Side-chain replacements in a minibinder against a bacterial HAD-IA family hydrolase

The target was a bacterial hydrolase of the HAD-IA family, possibly a single domain of the protein. Its site was a largely helical surface, with a hydrophobic patch bordered by basic side chains.

Target sequence: MAVQGIIFGLDGVMVSMREPLGKLSPDDILPGVMALLARLKSRRVKLAVASSGKDMQFVLKRIGLEHFFDAVVDGSGIREGEPDPEVYLEAANKLGLLPEGCLVVEAGDAGVEAAVAGGMKVLAVGSAWENPKADYRSRALRSVDLDLILK

Starting binder, 70 residues: MDEERARELRRELERLYDEVDRNPLRVAQRPGGFNEAMRRIERLSYELERIERRIRRRRRRGGGPPPRRR

The two are predicted to dock like this:
């Protein structure tokens, strides 16, 4: 099944989280993220961001992405954190997509495990980029081949 | 004509992708922020798609394409 939606993890994927959260700004968005989002928008791919943390809306506001995503899932709506697949399954549900039509972008091994357990494709980046359970791996989002991962 | 316009659009899109990535704060501070920037990218991408589809149709009927630069 072709990928119709991409679900981004937050910390280590979208943004380099740092305290205090009130000091976050769009400059804390990780390299390659905005270019990737732009290229995905041009391909009409549905976009979600998901994290088991509870500061999602505040972080998104601080980095200029408050109303950007088609779906947003945080810890307030789930019972189990990663590696449980709940957070990503809820994101797929909010996008109106089957797990098989979704790709998860994750920088943590627990998040990679959660996505796999949920039946989703995974692009592992950051500290998880060598994770053998992921379908795709990249050290940097700038080098991701969209034609490959969206097929 | 179509080939020239397609090259222009690809160049402009690459400039816009680079801008959102290198200067996210500046883009976010503009009216409409990232959403407006993305709407512009979407419009240009759609135009490019239409032109490229037209070029491919002509080339299937008239022969192979000329070499291209990326």
């Amino acid at each position: 099944m072709a990928v119709q939606g991409i679900i981004f993890g937050l910390d280590g994927v979208m943004v380099s989280m740092r305290e205090p959260l009130g000091k976050l700004s769009p400059d804390d968005i990780l390299p390659g993220v905005m270019a990737l989002l732009a290229r995905l928008k041009s391909r009409r791919v549905k976009l979600a961001v998901a994290s088991s943390g509870k500061d999602m809306q505040f972080v998104l506001k601080r980095i200029g992405l408050e109303h950007f995503f088609d779906a947003v899932v945080d810890g307030s709506g789930i019972r189990e954190g990663e590696p449980d697949p709940e957070v990503y399954l809820e994101a797929a549900n909010k996008l109106g997509l089957l797990p098989e039509g979704c790709l998860v972008v994750e920088a943590g091994d627990a998040g990679v495990e959660a996505a796999v357990a949920g039946g989703m494709k995974v692009l592992a980046v950051g500290s998880a980029w060598e994770n053998p359970k992921a379908d795709y791996r990249s050290r940097a989002l700038r080098s991701v081949d969209l034609d490959l991962i969206l097929k | 004509m179509d080939e020239e316009r397609a090259r222009e659009l690809r160049r402009e899109l690459e400039r816009l992708y680079d801008e959102v990535d290198r200067n996210p704060l500046r883009v976010a501070q503009r009216p409409g922020g990232f959403n407006e920037a993305m709407r512009r990218i979407e419009r240009l991408s759609y135009e490019l798609e239409r032109i490229e589809r037209r070029i491919r149709r002509r080339r299937r009927r008239g022969g192979g394409p000329p070499p291209r630069r990326r």

Initially, binder Phe34 and Met38 covered the patch around target Met34, Leu37, Ala38, Leu65 and Phe68, while binder Glu14, Asp21 and Glu49 paired with target Arg39, Arg142 and Arg44, respectively. All structures and binding outcomes here came from calculation, not experiment. Each step made replacements in the working design, the best binder so far, and was judged against it.

1. Changing aspartate 21 to glutamate and methionine 38 to phenylalanine left predicted binding about the same. Glu21 extended its backbone hydrogen bonding from target Gly32 to Met34 and Ala35, but lost the Arg142 salt bridge. Phe38 added target Met34 and Lys41, while binder Phe34 left target Phe68. Gains and losses may have cancelled, and neither replacement was kept.

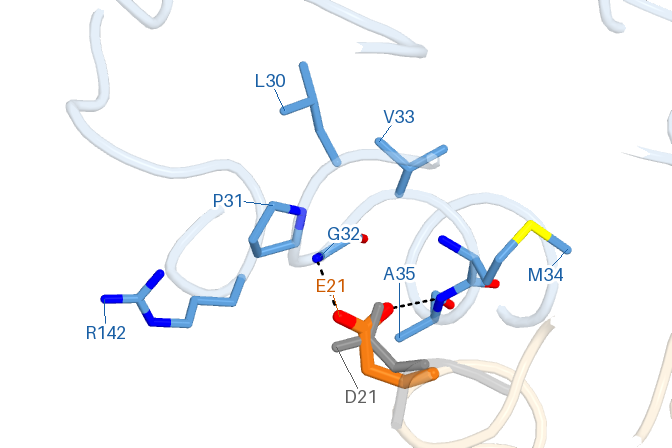
Aspartate 21 to glutamate near target Gly32, Met34, Ala35 and Arg142, with the old side chain gray, the new one orange and target residues blue. Dashes in these pictures mark polar contacts in a single prediction; the text goes by what most predictions agree on, which may be fewer bonds.

2. With methionine 38 to tyrosine and glutamate 42 to proline, the modelled interface deteriorated sharply. The binder shifted, carrying position 42 from target Lys41 to Pro26, Ile29, Met34 and Gly64, and Tyr38 lacked methionine's contact with target Leu37. Proline may have distorted the third helix.

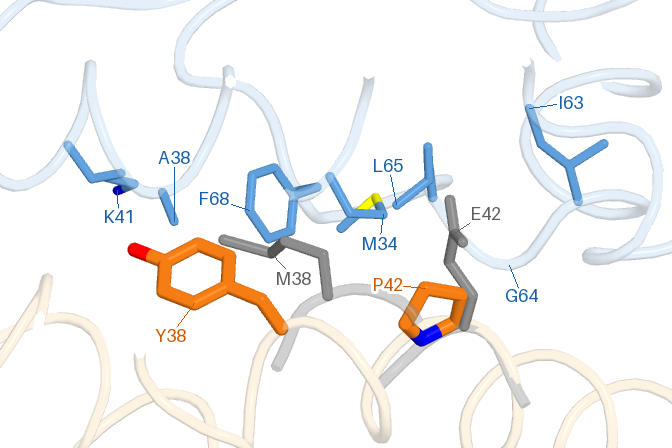
Methionine 38 to tyrosine and glutamate 42 to proline near target Met34 and Lys41, with the old binder overlaid on the new pose.

3. Alanine 28 to leucine and phenylalanine 34 to tyrosine were predicted to impair binding severely. In a shifted pose, Tyr34 retained only target Phe68 from the broad patch that phenylalanine had covered, while Leu28 spread from target Pro26 to Met34 and Gly64. Either leucine's bulk or the new hydroxyl could have displaced the ring.

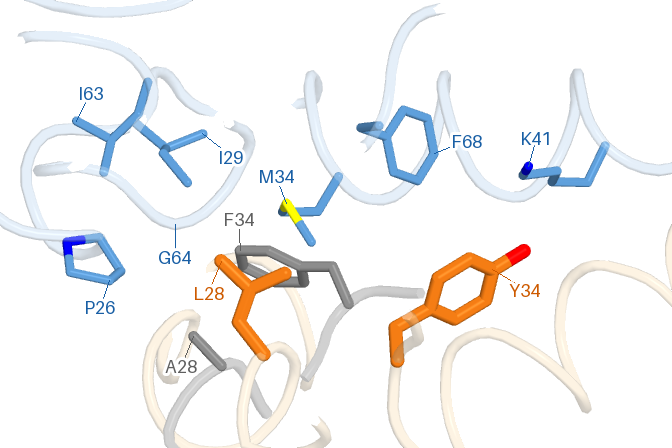
Alanine 28 to leucine and phenylalanine 34 to tyrosine near target Pro26, Met34 and Phe68.

4. The calculation strongly disfavored methionine 38 to tyrosine with serine 45 to threonine. Tyr38 kept methionine's partners and hydrogen-bonded to the backbone of target Met34, and Thr45 stayed against target Ser42. Binder Phe34 and Glu42 lost target Phe68 and Lys41, respectively, but these modest changes hardly explained so large a decline.

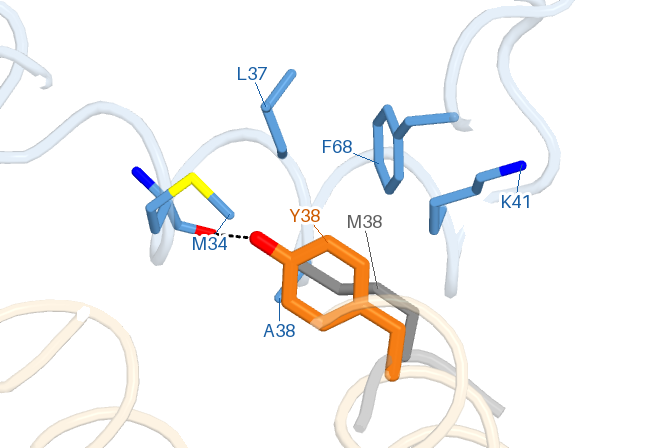
Methionine 38 to tyrosine beside target Met34, Leu37 and Phe68.

5. Predicted binding was far weaker after valine 20 to lysine and phenylalanine 34 to leucine. The variant could not be placed reliably on the target. Both original side chains had touched target Met34, so added charge or loss of the ring may have undermined the hydrophobic core.

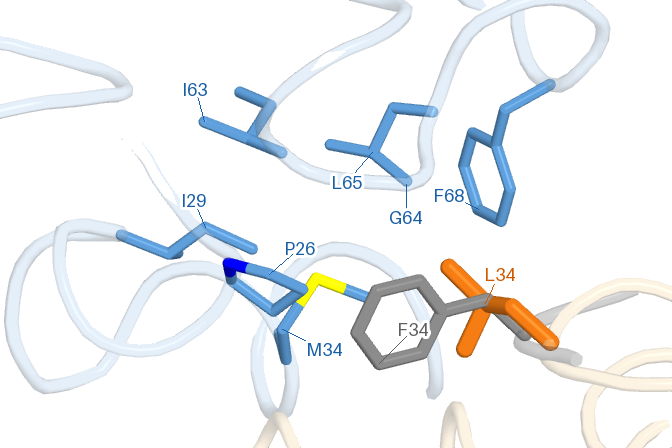
Phenylalanine 34 to leucine, overlaid on the earlier pose near target Ile29, Met34 and Leu65.

6. Valine 20 to arginine with asparagine 35 to alanine was expected to give a much weaker binder. Again, no dependable pose emerged. Asn35 had only grazed target His67 and Phe68, making a charged residue beside target Met34 the likelier cause.

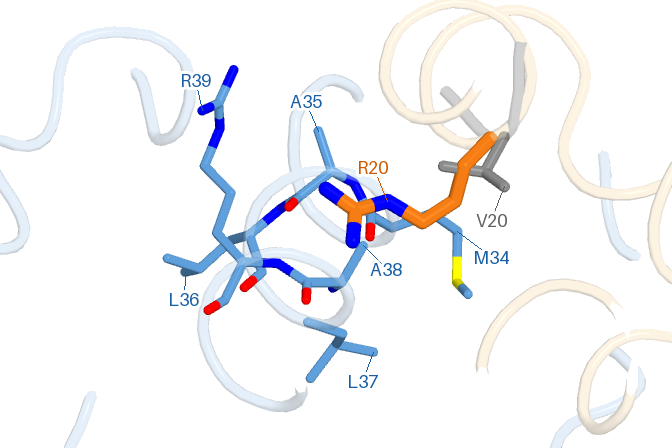
Valine 20 to arginine, overlaid on the earlier pose near target Met34 and Ala35.

7. With aspartate 21 to glutamate and serine 45 to glycine, the modelled interface improved. The longer Glu21 traded the target Arg142 salt bridge for additional backbone hydrogen bonds at Met34 and Ala35, where amides at the start of a helix suit a carboxylate. Gly45 largely released target Ser42, which binder Tyr17 now reached, and binder Glu42 formed a salt bridge with target Lys41. Binder Phe34 lost target Phe68. Both replacements entered the working design, their separate contributions unresolved.

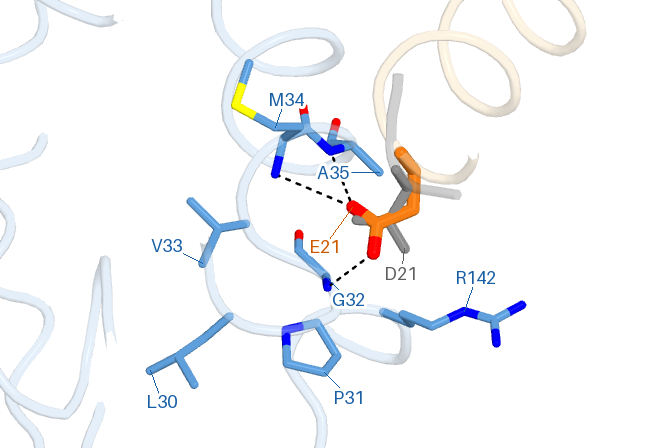
Aspartate 21 to glutamate beside target Gly32, Met34 and Ala35.

8. Proline 24 to threonine and glutamate 49 to proline were heavily disfavored by the calculation. Position 24 moved from target Pro26 to Ile29 and Met34, and position 49 lost its salt bridge with target Arg44. The new proline may also have strained the third helix.

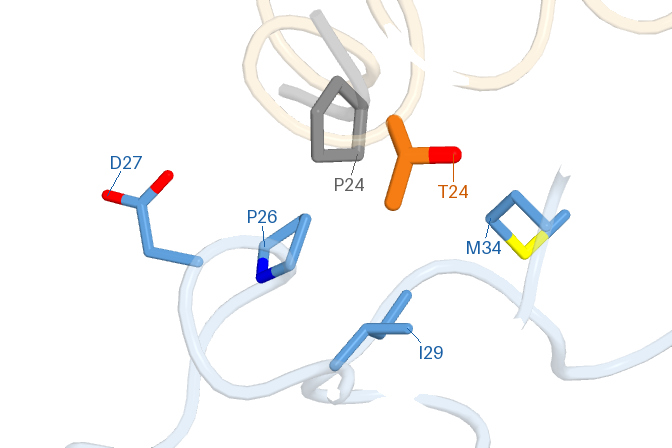
Proline 24 to threonine near target Pro26, Ile29 and Met34.

9. Changing tyrosine 17 to lysine and tyrosine 46 to phenylalanine made predicted binding much weaker. Lys17 kept target Ala38 but lost Arg39 and the Ser42 hydrogen bond, whereas Phe46 still lay against target Arg44. Lysine probably stood in poorly for a ring on this basic surface.

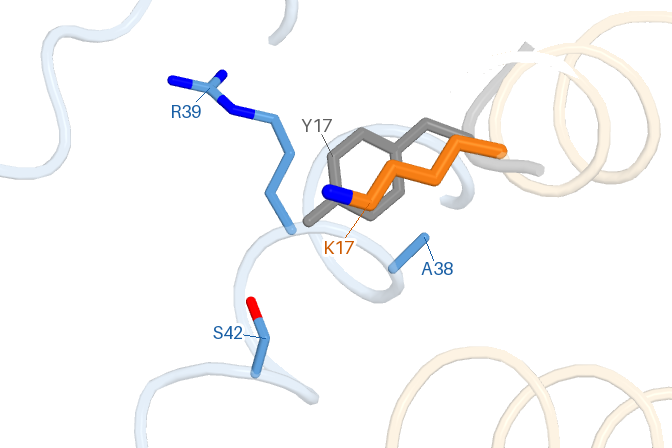
Tyrosine 17 to lysine beside target Ala38, Arg39 and Ser42.

10. Methionine 38 to valine and tyrosine 46 to glutamine were predicted to impair binding. Val38 held target Lys41 and Phe68 but was apparently too short to reach Leu37 and Ala38. Gln46 only brushed target Arg44, against which tyrosine had rested.

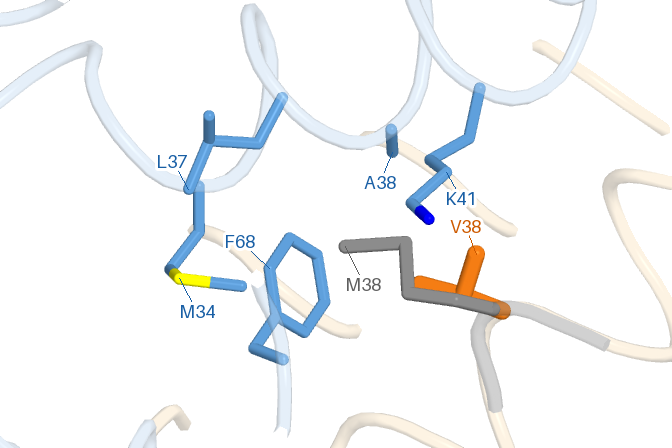
Methionine 38 to valine near target Leu37, Ala38 and Phe68.

11. After tyrosine 17 to alanine and phenylalanine 34 to tryptophan, the modelled interface deteriorated greatly. Ala17 gave up nearly all of tyrosine's contact with target Ala38, Arg39 and Ser42. Trp34 lost target Pro26 and Ile29, and its new hydrogen bond to the Gly64 backbone evidently did not compensate.

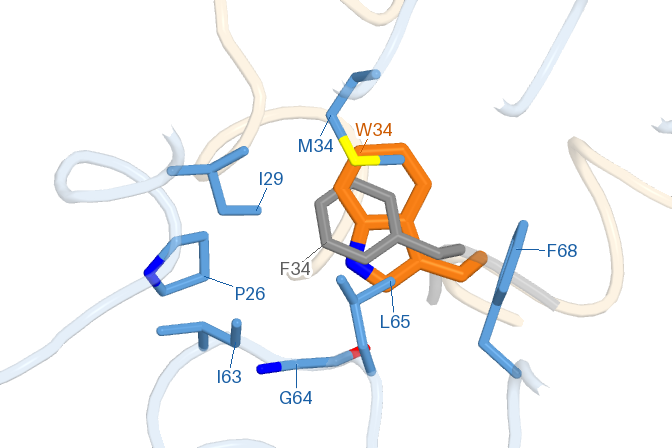
Phenylalanine 34 to tryptophan near target Met34, Gly64 and Leu65.

12. A far weaker binder was expected from glutamate 21 to glycine with methionine 38 to leucine. Gly21 could make none of glutamate's hydrogen bonds to the target backbone, and Leu38 lost target Leu37 and Lys41. Both polar anchoring and hydrophobic packing probably suffered.

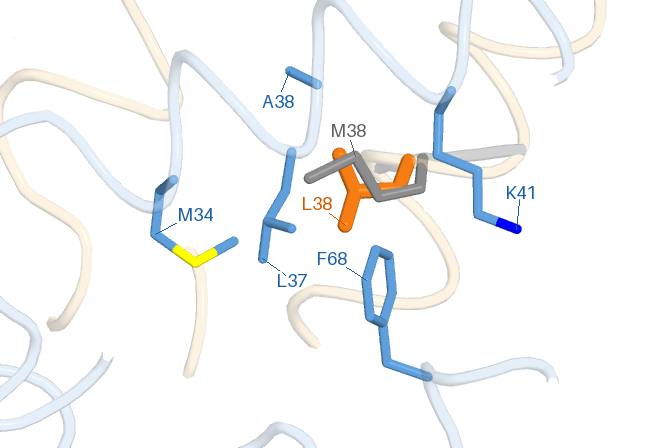
Methionine 38 to leucine near target Leu37, Ala38 and Lys41.

13. Glutamate 21 to leucine and glutamate 49 to tyrosine were predicted to impair binding greatly. No trustworthy complex was obtained. The replacements removed carboxylates that had engaged the target's backbone and Arg44, plausibly loosening both ends of the interface.

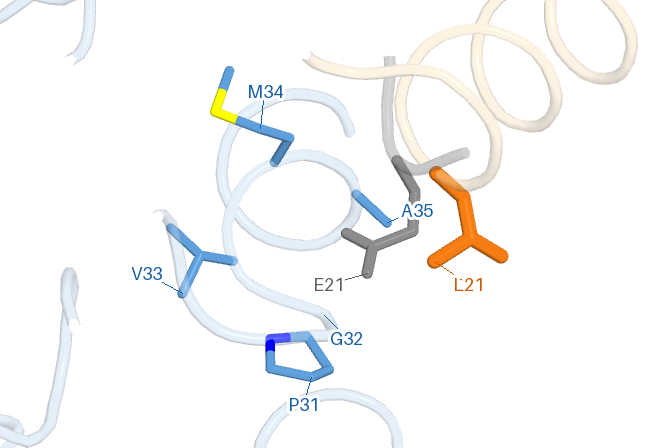
Glutamate 21 to leucine near target Gly32, Met34 and Ala35.

14. Predicted binding was weaker with valine 20 to isoleucine and methionine 38 to phenylalanine. Ile20 touched target Met34 as valine had, and Phe38 added that same residue to methionine's partners. Binder Glu42 lost its salt bridge with target Lys41, which may have contributed; the contacts offered little other explanation.

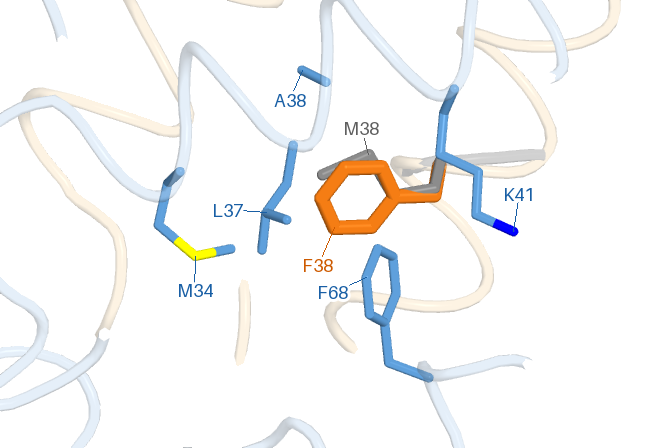
Methionine 38 to phenylalanine beside target Met34, Lys41 and Phe68.

15. The calculation strongly disfavored phenylalanine 34 to threonine with isoleucine 41 to tyrosine. Small, polar Thr34 scarcely reached target Met34, Gly64 and Leu65, probably leaving the patch poorly covered. Tyr41 kept target Ala38 but lost Ser42, and the salt bridge to target Lys41 disappeared.

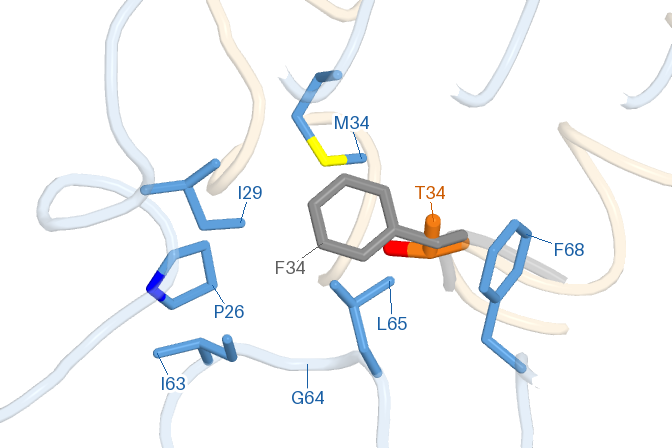
Phenylalanine 34 to threonine near target Met34, Gly64 and Leu65.

16. Glycine 45 to threonine and glutamate 49 to tyrosine gave much weaker predicted binding. Tyr49 found no lasting partner in place of target Arg44. Thr45, like glycine, only skimmed target Ser42, but binder Tyr17 lost its hydrogen bond there. Either polar loss could have mattered.

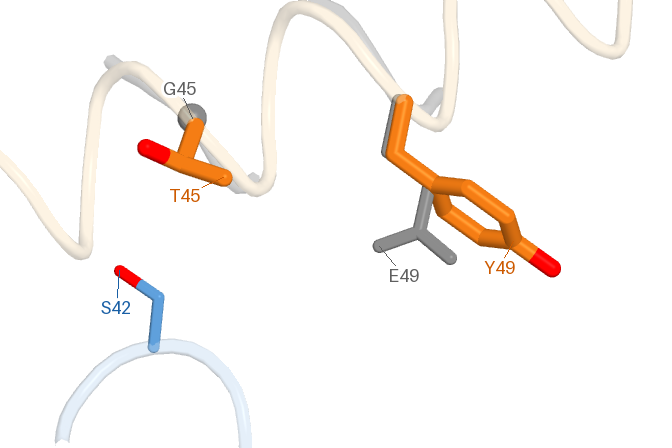
Glycine 45 to threonine and glutamate 49 to tyrosine with target Ser42, the old binder overlaid on the new pose.

17. Alanine 37 to proline and methionine 38 to phenylalanine were predicted to improve binding. Position 37 made no persistent target contact before or after, while Phe38 added target Met34 to methionine's partners. Binder Glu21 gained a salt bridge with target Arg142, and binder Pro24 and Ile41 reached target Met34 and Lys41, respectively, although binder Phe34 left target Pro26 and Ile29. Since the pairs containing Phe38 in steps 1 and 14 brought no gain, proline may have adjusted the helix to suit the ring. Both replacements were carried forward.

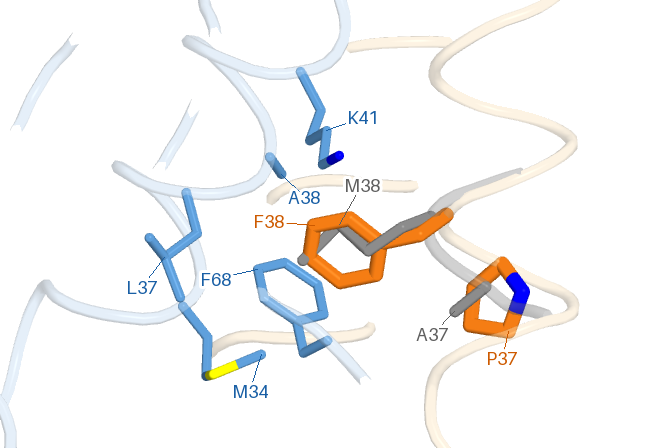
Alanine 37 to proline and methionine 38 to phenylalanine with target Met34, Leu37 and Phe68.

18. With tyrosine 17 to tryptophan and isoleucine 41 to phenylalanine, the modelled interface deteriorated severely. Trp17 kept target Arg39 but exchanged Ala38 and Ser42 for Ala35, and Phe41 lost target Lys41 and Ser42. The Lys41 salt bridge also broke, suggesting that the larger side chains fitted poorly against this target helix.

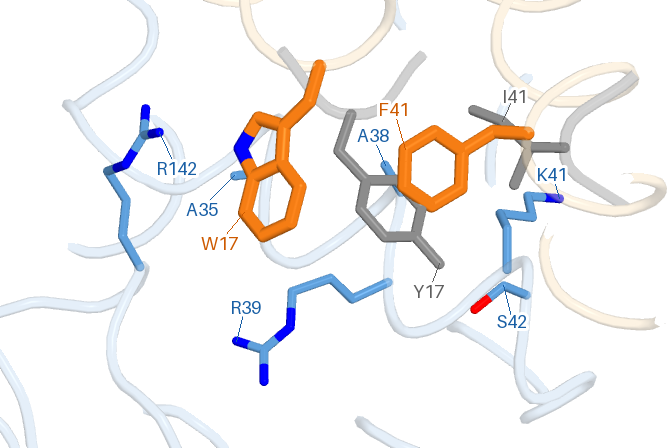
Tyrosine 17 to tryptophan and isoleucine 41 to phenylalanine near target Ala38, Arg39 and Ser42.

The best design was that of step 17, carrying Glu21, Pro37, Phe38 and Gly45. It had a confidently modelled interface and was expected to be a far stronger binder than the starting design.

Final sequence: MDEERARELRRELERLYDEVERNPLRVAQRPGGFNEPFRRIERLGYELERIERRIRRRRRRGGGPPPRRR

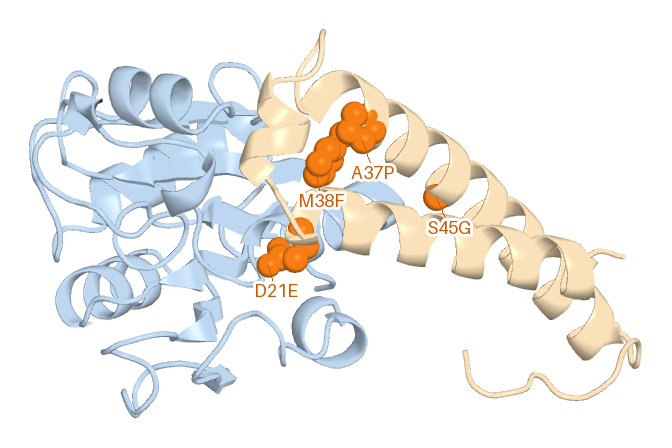
The whole final complex, with the target pale blue, the binder pale orange and side chains that differ from the start as orange spheres.

Because replacements came in pairs, preferences at single positions remained inferences. The predictions favored a hydrophobic center, with binder Phe34 against target Met34, Gly64 and Leu65, and binder Val20 against target Met34. Binder position 38 was best filled by a nonpolar side chain spanning target Leu37, Ala38, Lys41 and Phe68: methionine or, better when paired with Pro37, phenylalanine. Binder Ile41 lay along the target helix, while binder Pro24, Leu25 and Ala28 covered target Pro26.

Around this center, the predictions favored binder Glu21 at the backbone of target Gly32, Met34 and Ala35, binder Tyr17 hydrogen-bonded to target Ser42 with little bulk at binder position 45, and binder Glu42 and Glu49 opposite target Lys41 and Arg44. They disfavored binders with positive charge at 17 or 20, any tested substitute for Tyr17 or Phe34, tyrosine, valine or leucine at 38, an aromatic ring at 41, proline at 42 or 49, or no carboxylate at 21 or 49.